Engineer: The target is a bacterial PIN domain-containing protein: MDRVFLDANVLFSAAYSKESGLARLWKVREATLVTSSHAIEEARRNLEDDAQKSRLEQLLETVEIISTWPAGELPDGVKLPDKDAPILLAAVAARATHLLTGDRRDFGPLLGKSVAGISVQLPAAYLTRKAAA

The starting design is a 71-residue minibinder: MSEAERTIERLKRRIDELTEGDEELEREVLEDFADYFEEIEELIDKGGWPARELYADAVGAFKFYIKRRRQ

A model of the two together, with the target as the first chain:
């Protein structure tokens, strides 16, 4: 059973347009979607109109939300730039098996790798793998 | 011109619009998303993904990136 942590940029894109292909994440039957209160607020703050904000709230109805901002250090043997640690720590706190992010600049070196037992992937890569199954 | 090529051209025009004449920001977006353009082409050409959905997702990604840069 996948526990799929959604970064703020993924939440934003899924809510931004009703034509979003990321909405398919909500159709993956063998996955639980998870995110943090911080990621939700970051996405909500940047959305532009009521339709987008309402779409985000509808999407969140089936998403497990952790409300703890993670503090502390990454697990032994994991190295990340300081700016990326909070996102990964939130995924660890959520017991995620996958971290989905569209942030190619900050997470580029980690894409396609497993960090702290968490598979870091672009959303389309995850969805493509699930469609093939 | 292929559907994938048309989609990338539309996205580049959209980035120009979203960055509103800020040439440095436009260059940063184009550079940071260069691998994404390649992924979109592959998903359309080989993955059978609807170009319309990929376009919408990409525009959302660009807007989120730009908004965070302006904060």
């Amino acid at each position: 059973m996948d526990r799929v942590f959604l970064d703020a940029n993924v939440l934003f894109s899924a809510a931004y347009s009703k034509e979003s292909g990321l909405a398919r994440l909500w159709k993956v039957r063998e996955a639980t979607l998870v995110t943090s209160s911080h990621a939700i607020e970051e996405a909500r703050r940047n959305l532009e109109d009521d339709a987008q904000k309402s779409r985000l709230e509808q999407l969140l109805e089936t998403v497990e939300i952790i409300s703890t901002w993670p503090a502390g250090e990454l697990p032994d043997g994991v190295k990340l730039p300081d700016k990326d640690a909070p996102i990964l720590l939130a995924a660890v706190a959520a017991r995620a098996t996958h971290l989905l992010t569209g942030d190619r600049r900050d997470f580029g070196p980690l894409l396609g790798k497993s960090v702290a037992g968490i598979s870091v992937q672009l959303p389309a890569a995850y969805l493509t793998r699930k469609a093939a199954a | 011109m292929s559907e994938a090529e048309r989609t990338i051209e539309r996205l580049k025009r959209r980035i120009d619009e979203l960055t509103e004449g800020d040439e440095e920001l436009e260059r940063e977006v184009l550079e940071d998303f260069a691998d994404y353009f390649e992924e979109i082409e592959e998903l359309i050409d080989k993955g059978g993904w609807p170009a319309r959905e990929l376009y919408a997702d990409a525009v959302g990604a660009f807007k989120f990136y730009i908004k965070r840069r302006r904060q």

Where do they meet?

Analyst: Binder helix 2 faces the target's loop arginines R104 and R105, and the binder's W49, in the following loop, rests against the target helix bearing A124 and L127. Binder helix 3 runs from the target's E19 to R24 stretch across to F12, E42, N46 and E48. All structures and binding outcomes here are computational predictions, with nothing measured.

Engineer: The first round is G47Y, in binder helix 2. In which direction does it push binding?

Analyst: Upward, by prediction. Glycine makes no steady target contact, while tyrosine packs against the target's T128, probably burying extra surface at the edge of the site. G47Y enters the working design, the baseline for each new edit.

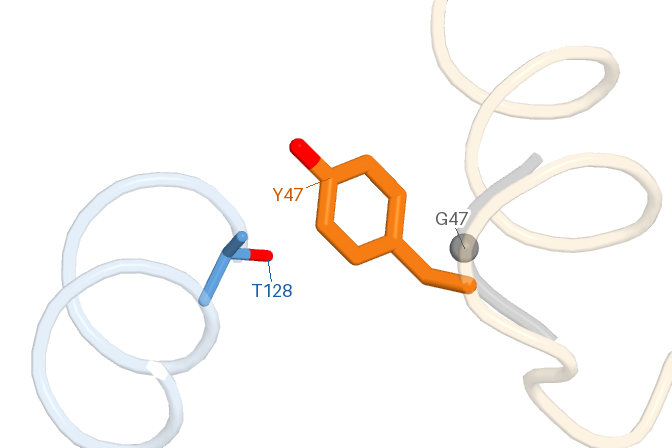
G47Y beside target T128, with the old side chain gray, the new one orange and target residues blue. Throughout, dashed lines are the polar contacts of just the one model drawn; only those that persist from model to model count as bonds in the text.

Engineer: Could E28M in helix 2, with F64I in helix 3, boost affinity?

Analyst: No, predicted binding falls sharply, so both are dropped. M28 only grazes the target's R105. F64 nestles among the target's A8, N9, F12, E42 and N46, whereas isoleucine reaches just N9 and F12, and binder K67 loses its salt bridge to target E48. An underfilled pocket is the likely cause, though the edits aren't separated.

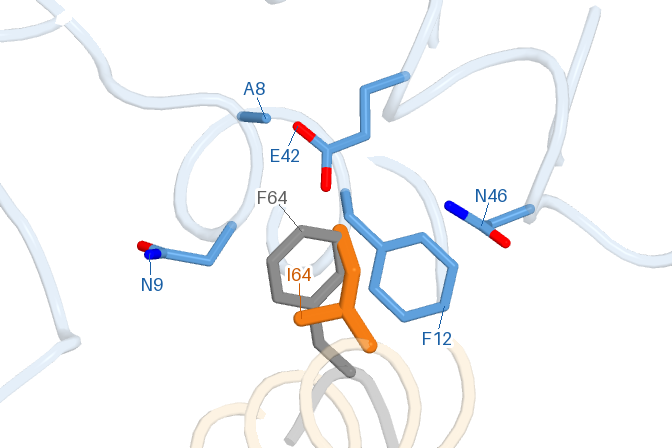
F64I among target A8, N9, F12, E42 and N46.

Engineer: What does E39A, in helix 2, do to binding?

Analyst: It greatly weakens modelled binding and is discarded. E39 forms a salt bridge with the target's R104; alanine cannot, and merely brushes L122 and A124. Binder Y36 also loses its packing on R104. Binder D35 picks up a bridge to that arginine, but apparently cannot compensate.

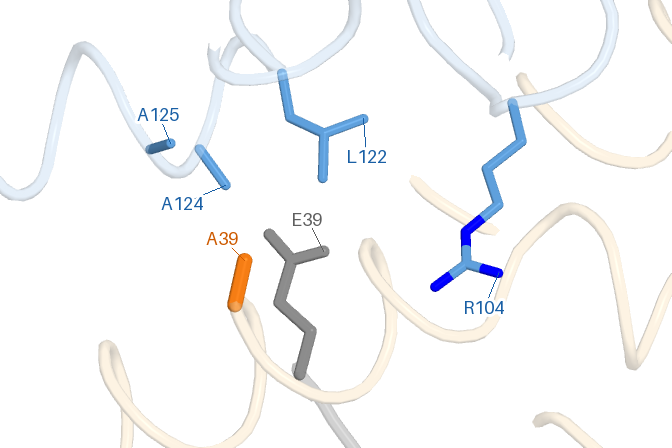
E39A with target R104, L122, A124 and A125.

Engineer: Would you keep E39W or drop it?

Analyst: Drop it; predicted binding suffers badly. Tryptophan packs against the target's L122 and A125, but the R104 bridge is gone and binder W49 leaves target A124. Hydrophobic bulk seems a poor substitute for the charge pair.

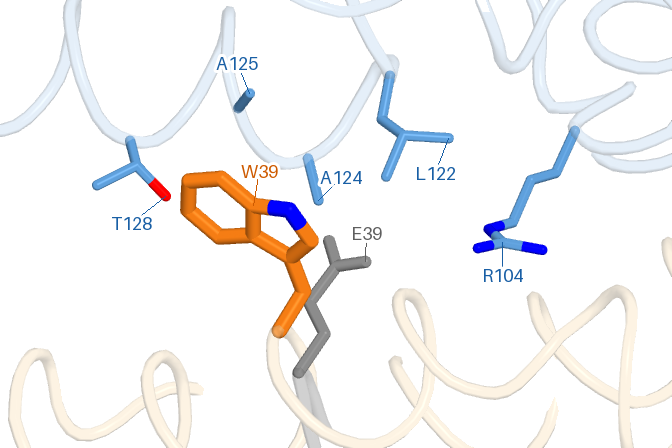
E39W with target R104, L122, A124, A125 and T128.

Engineer: Which way do E39D and L43Q, both in helix 2, push binding?

Analyst: Downward in the predictions, so neither stays. Aspartate retains the bridge to target R104, while position 43 trades packing on target A124 for a hydrogen bond to T128. Binder Y36 and W49 lose contact with R104 and A124, respectively. The shorter acid, the loss of a nonpolar leucine, or both could be responsible.

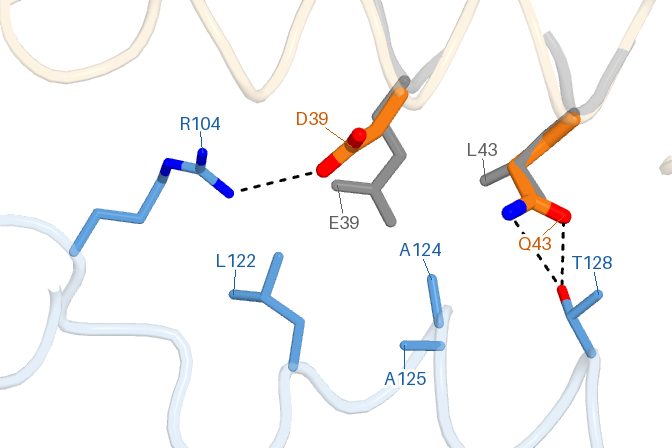
E39D and L43Q with target R104, L122, A124, A125 and T128.

Engineer: Could Y65M, in helix 3, boost affinity?

Analyst: No, it is expected to reduce binding, and Y65 stays. Tyrosine hydrogen-bonds to the target's R105, while methionine lacks the hydroxyl and scarcely reaches it. That polar contact probably matters, and a new hydrogen bond from binder W49 to target T128 doesn't make up the loss.

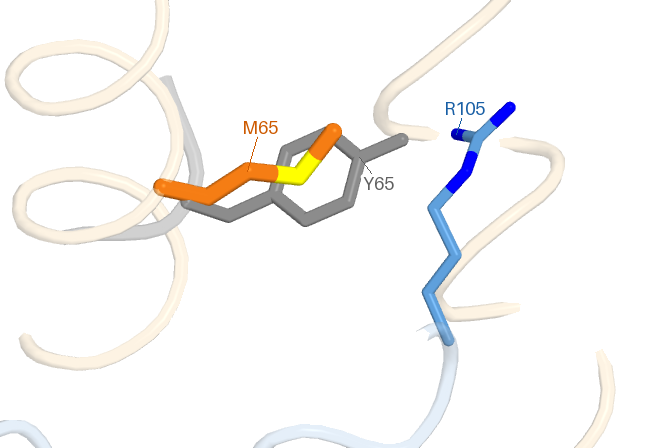
Y65M beside target R105.

Engineer: What do K12L in helix 1 and F33H in helix 2 do to binding?

Analyst: They strengthen predicted binding, and both join the working design. Position 12 has no steady target contact either way, and position 33 only skims target R104 with either ring. Binder D35 gains a salt bridge to R104, but the contacts don't really explain the improvement or assign it to either edit.

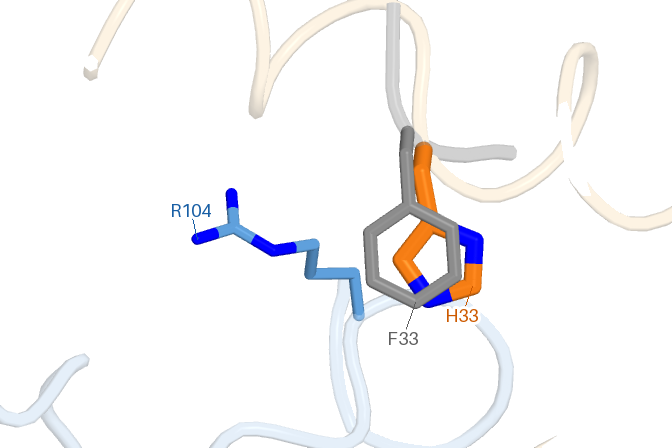
F33H beside target R104.

Engineer: Would you keep or drop E31R, in helix 2?

Analyst: Either way; computed binding hardly shifts, so E31 remains. Neither side chain makes steady contact with the target, which probably explains why reversing the charge is tolerated.

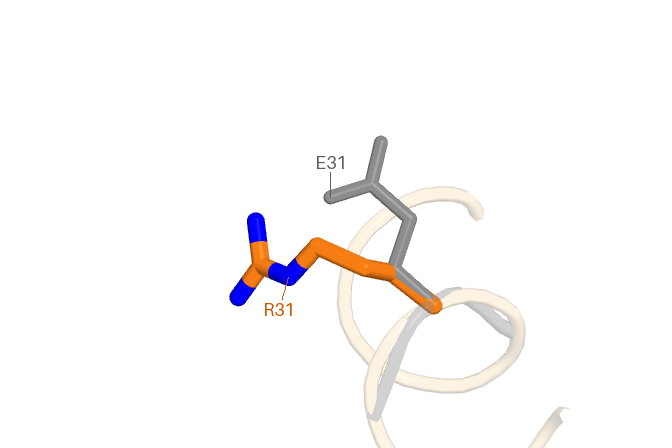
E31R, with no target residue close enough to be drawn.

Engineer: In which direction do K67Y and R68Y, in helix 3, push binding?

Analyst: Downward, as modelled, and both are set aside. K67 bridges to the target's E48. In the working design, R68 bridges to target E42, D84 and D103, despite the like charge of K83 nearby. Y67 packs on and hydrogen-bonds to target N46, and Y68 makes only glancing contacts. This acidic patch appears to prefer positive side chains, though each edit's share is unknown.

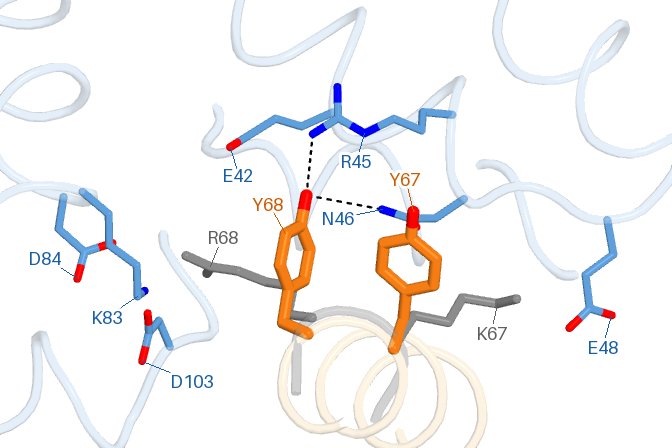
K67Y and R68Y with target E42, R45, N46, E48, K83, D84 and D103.

Engineer: Could R13E in helix 1, with R52E in helix 3, boost affinity?

Analyst: No, predicted binding stays level, and neither is adopted. Position 13 has no steady target contact. R52 bridges to the target's E19 in the starting design but hardly touches it by now, and E52 is similarly detached, so little seems at stake.

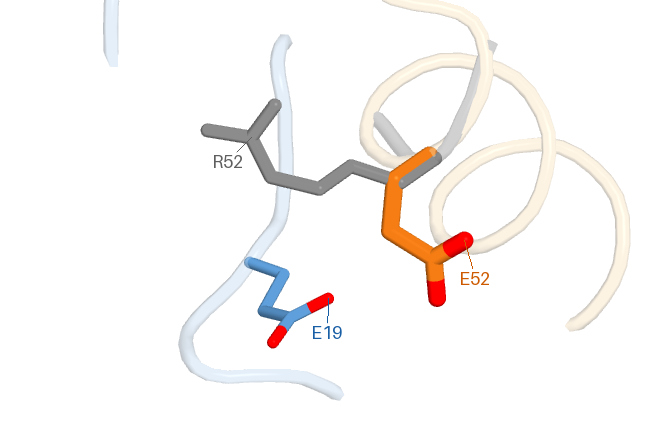
R52E beside target E19.

Engineer: What does E53Q, in helix 3, do to binding?

Analyst: Nothing notable in the predictions, so E53 stays. Glutamine still packs against the target's G21 and replaces the salt bridge to R24 with a hydrogen bond. Binder D57 loses its packing on G21, while W49 gains some on R24. A neutral polar partner seems enough for this arginine.

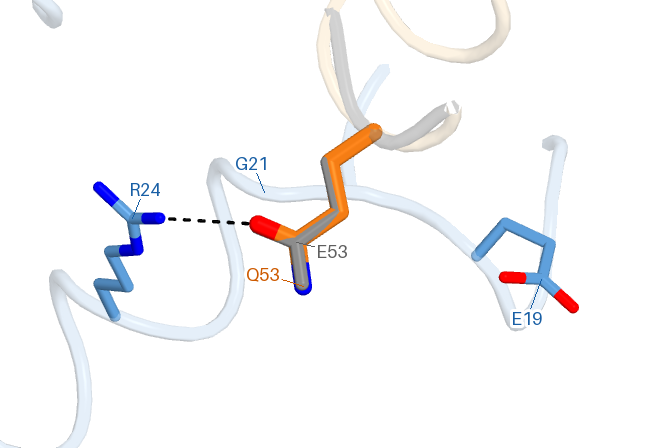
E53Q with target E19, G21 and R24.

Engineer: Would you keep or drop A61E, in helix 3?

Analyst: Either way; modelled binding is about the same, and A61 remains. Light contact with the target's S13 becomes a backbone hydrogen bond, which needs no particular side chain. Binder D35 loses its bridge to target R104, suggesting that bridge is dispensable.

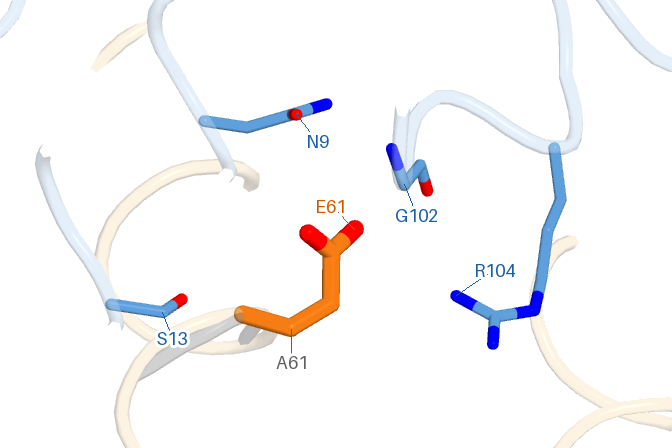
A61E with target N9, S13, G102 and R104.

Engineer: Which way does Y47R, in helix 2, push binding?

Analyst: Nowhere; predicted binding stays put, and the working design retains Y47. Arginine also packs against the target's T128, so reach probably matters more here than an aromatic ring.

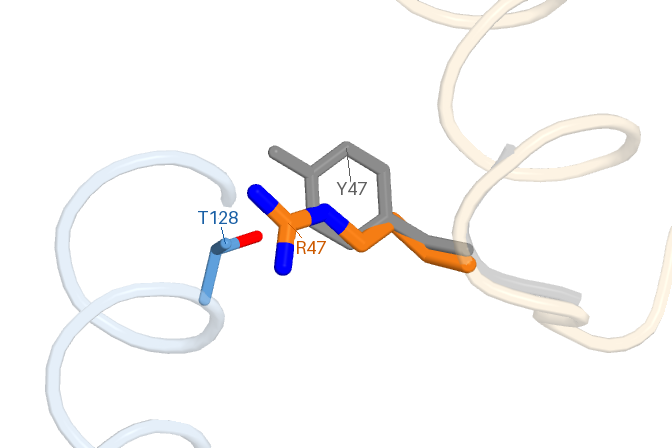
Y47R beside target T128.

Engineer: Could E53Q together with A56I, also in helix 3, boost affinity?

Analyst: No, the pair is predicted to reduce binding and is dropped. Q53 behaves as before, and I56 packs on the target's E19 as alanine does. Binder D57, however, now loses packing on target L22 as well as G21. Since E53Q alone is neutral, suspicion falls on A56I, whose branched bulk may hold the helix away from the target.

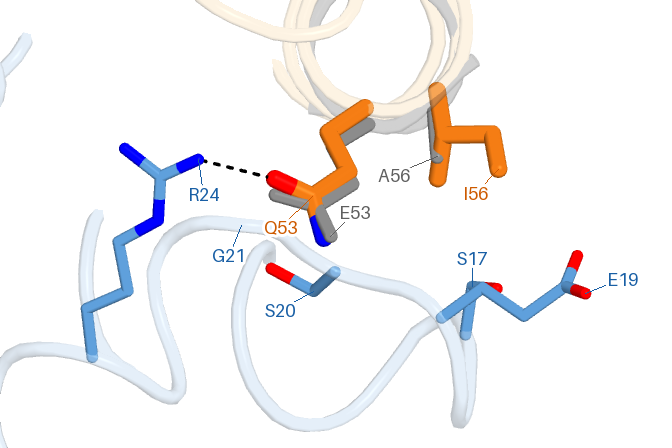
E53Q and A56I with target S17, E19, S20, G21 and R24.

Engineer: What does E39K, in helix 2, do to binding?

Analyst: It weakens computed binding severely, so E39 stays. Lysine makes no steady target contact and may be repelled by R104, the glutamate's partner. The disruption spreads: binder Y36 and D32 lose their packing on target R104 and R105, and binder R68 loses its bridge to target D84.

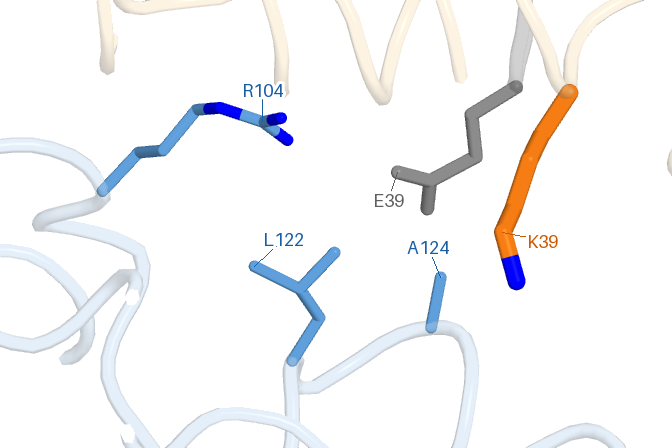
E39K with target R104, L122 and A124.

Engineer: Would you keep or drop W49F, in the loop before helix 3, with Q71H at the binder's C-terminus?

Analyst: Drop them; predicted binding suffers. W49 covers the target's A124 and L127, whereas the smaller phenylalanine shifts to L127 and T128. Histidine forfeits Q71's hydrogen bond to target N46 and finds no steady replacement. Either loss could account for the decline.

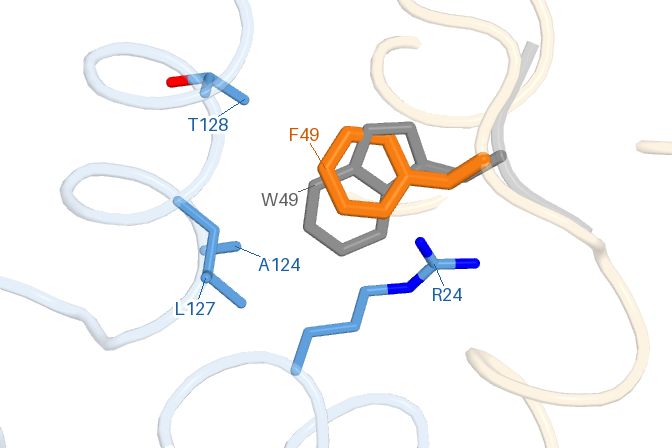
W49F with target R24, A124, L127 and T128.

Engineer: In which direction do E39Q in helix 2 and D57S in helix 3 push binding?

Analyst: Downward, by prediction, and neither is retained. Q39 gives up the bridge to target R104. D57 hydrogen-bonds to the target's S20 and the backbone of G21 and L22, an arrangement well suited to a carboxylate. Serine loses those bonds, though it still packs on S20 and L22 and gains a backbone hydrogen bond with target S13. Both edits plausibly contribute.

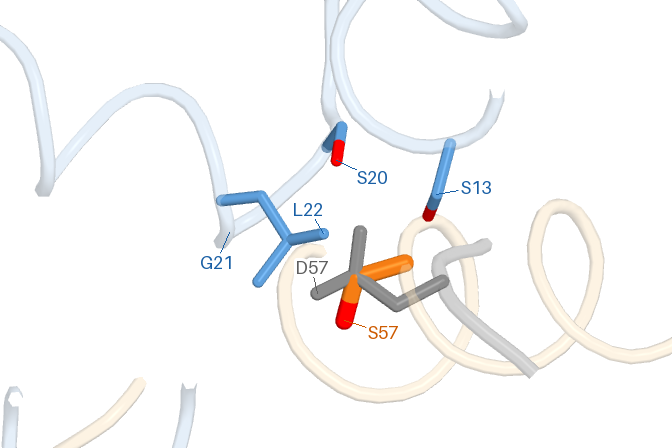
D57S with target S13, S20, G21 and L22.

Engineer: Which design comes out best overall?

Analyst: The one carrying K12L, F33H and G47Y: MSEAERTIERLLRRIDELTEGDEELEREVLEDHADYFEEIEELIDKYGWPARELYADAVGAFKFYIKRRRQ

Its predicted binding is far better than the starting design's, and its modelled interface is confident.

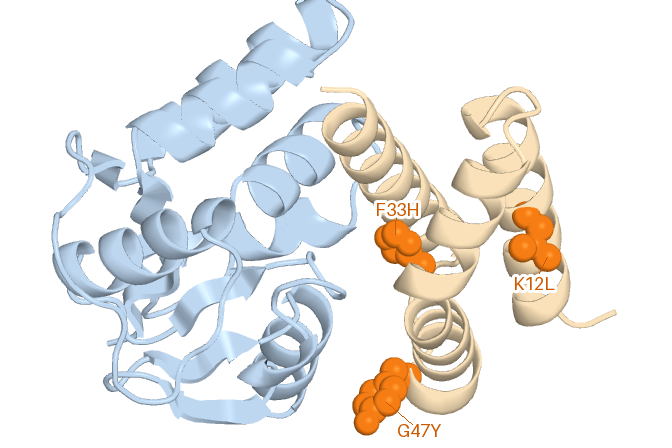
The whole final complex, with the target pale blue, the binder pale orange and side chains that differ from the start as orange spheres.

Engineer: What does this target want from a binder?

Analyst: The predictions favor acids facing the target's R104 and R105, above all glutamate at binder position 39, supported by D32, Y36 and Y65. They favor a large side chain at 47, tyrosine or arginine, against target T128, and a small one at 56. Position 53 accepts glutamate or glutamine. L12 and H33 help as a pair, for unclear reasons.

On the less direct evidence of paired edits, they also favor F64 filling the pocket by target F12, positive K67 and R68 against the acidic patch, D57 gripping target S20 to L22, and W49 over target A124 and L127. They argue against replacing E39, removing Y65's hydrogen bond, shrinking the aromatic anchors, or trading the salt bridges at 67 and 68 for bulk.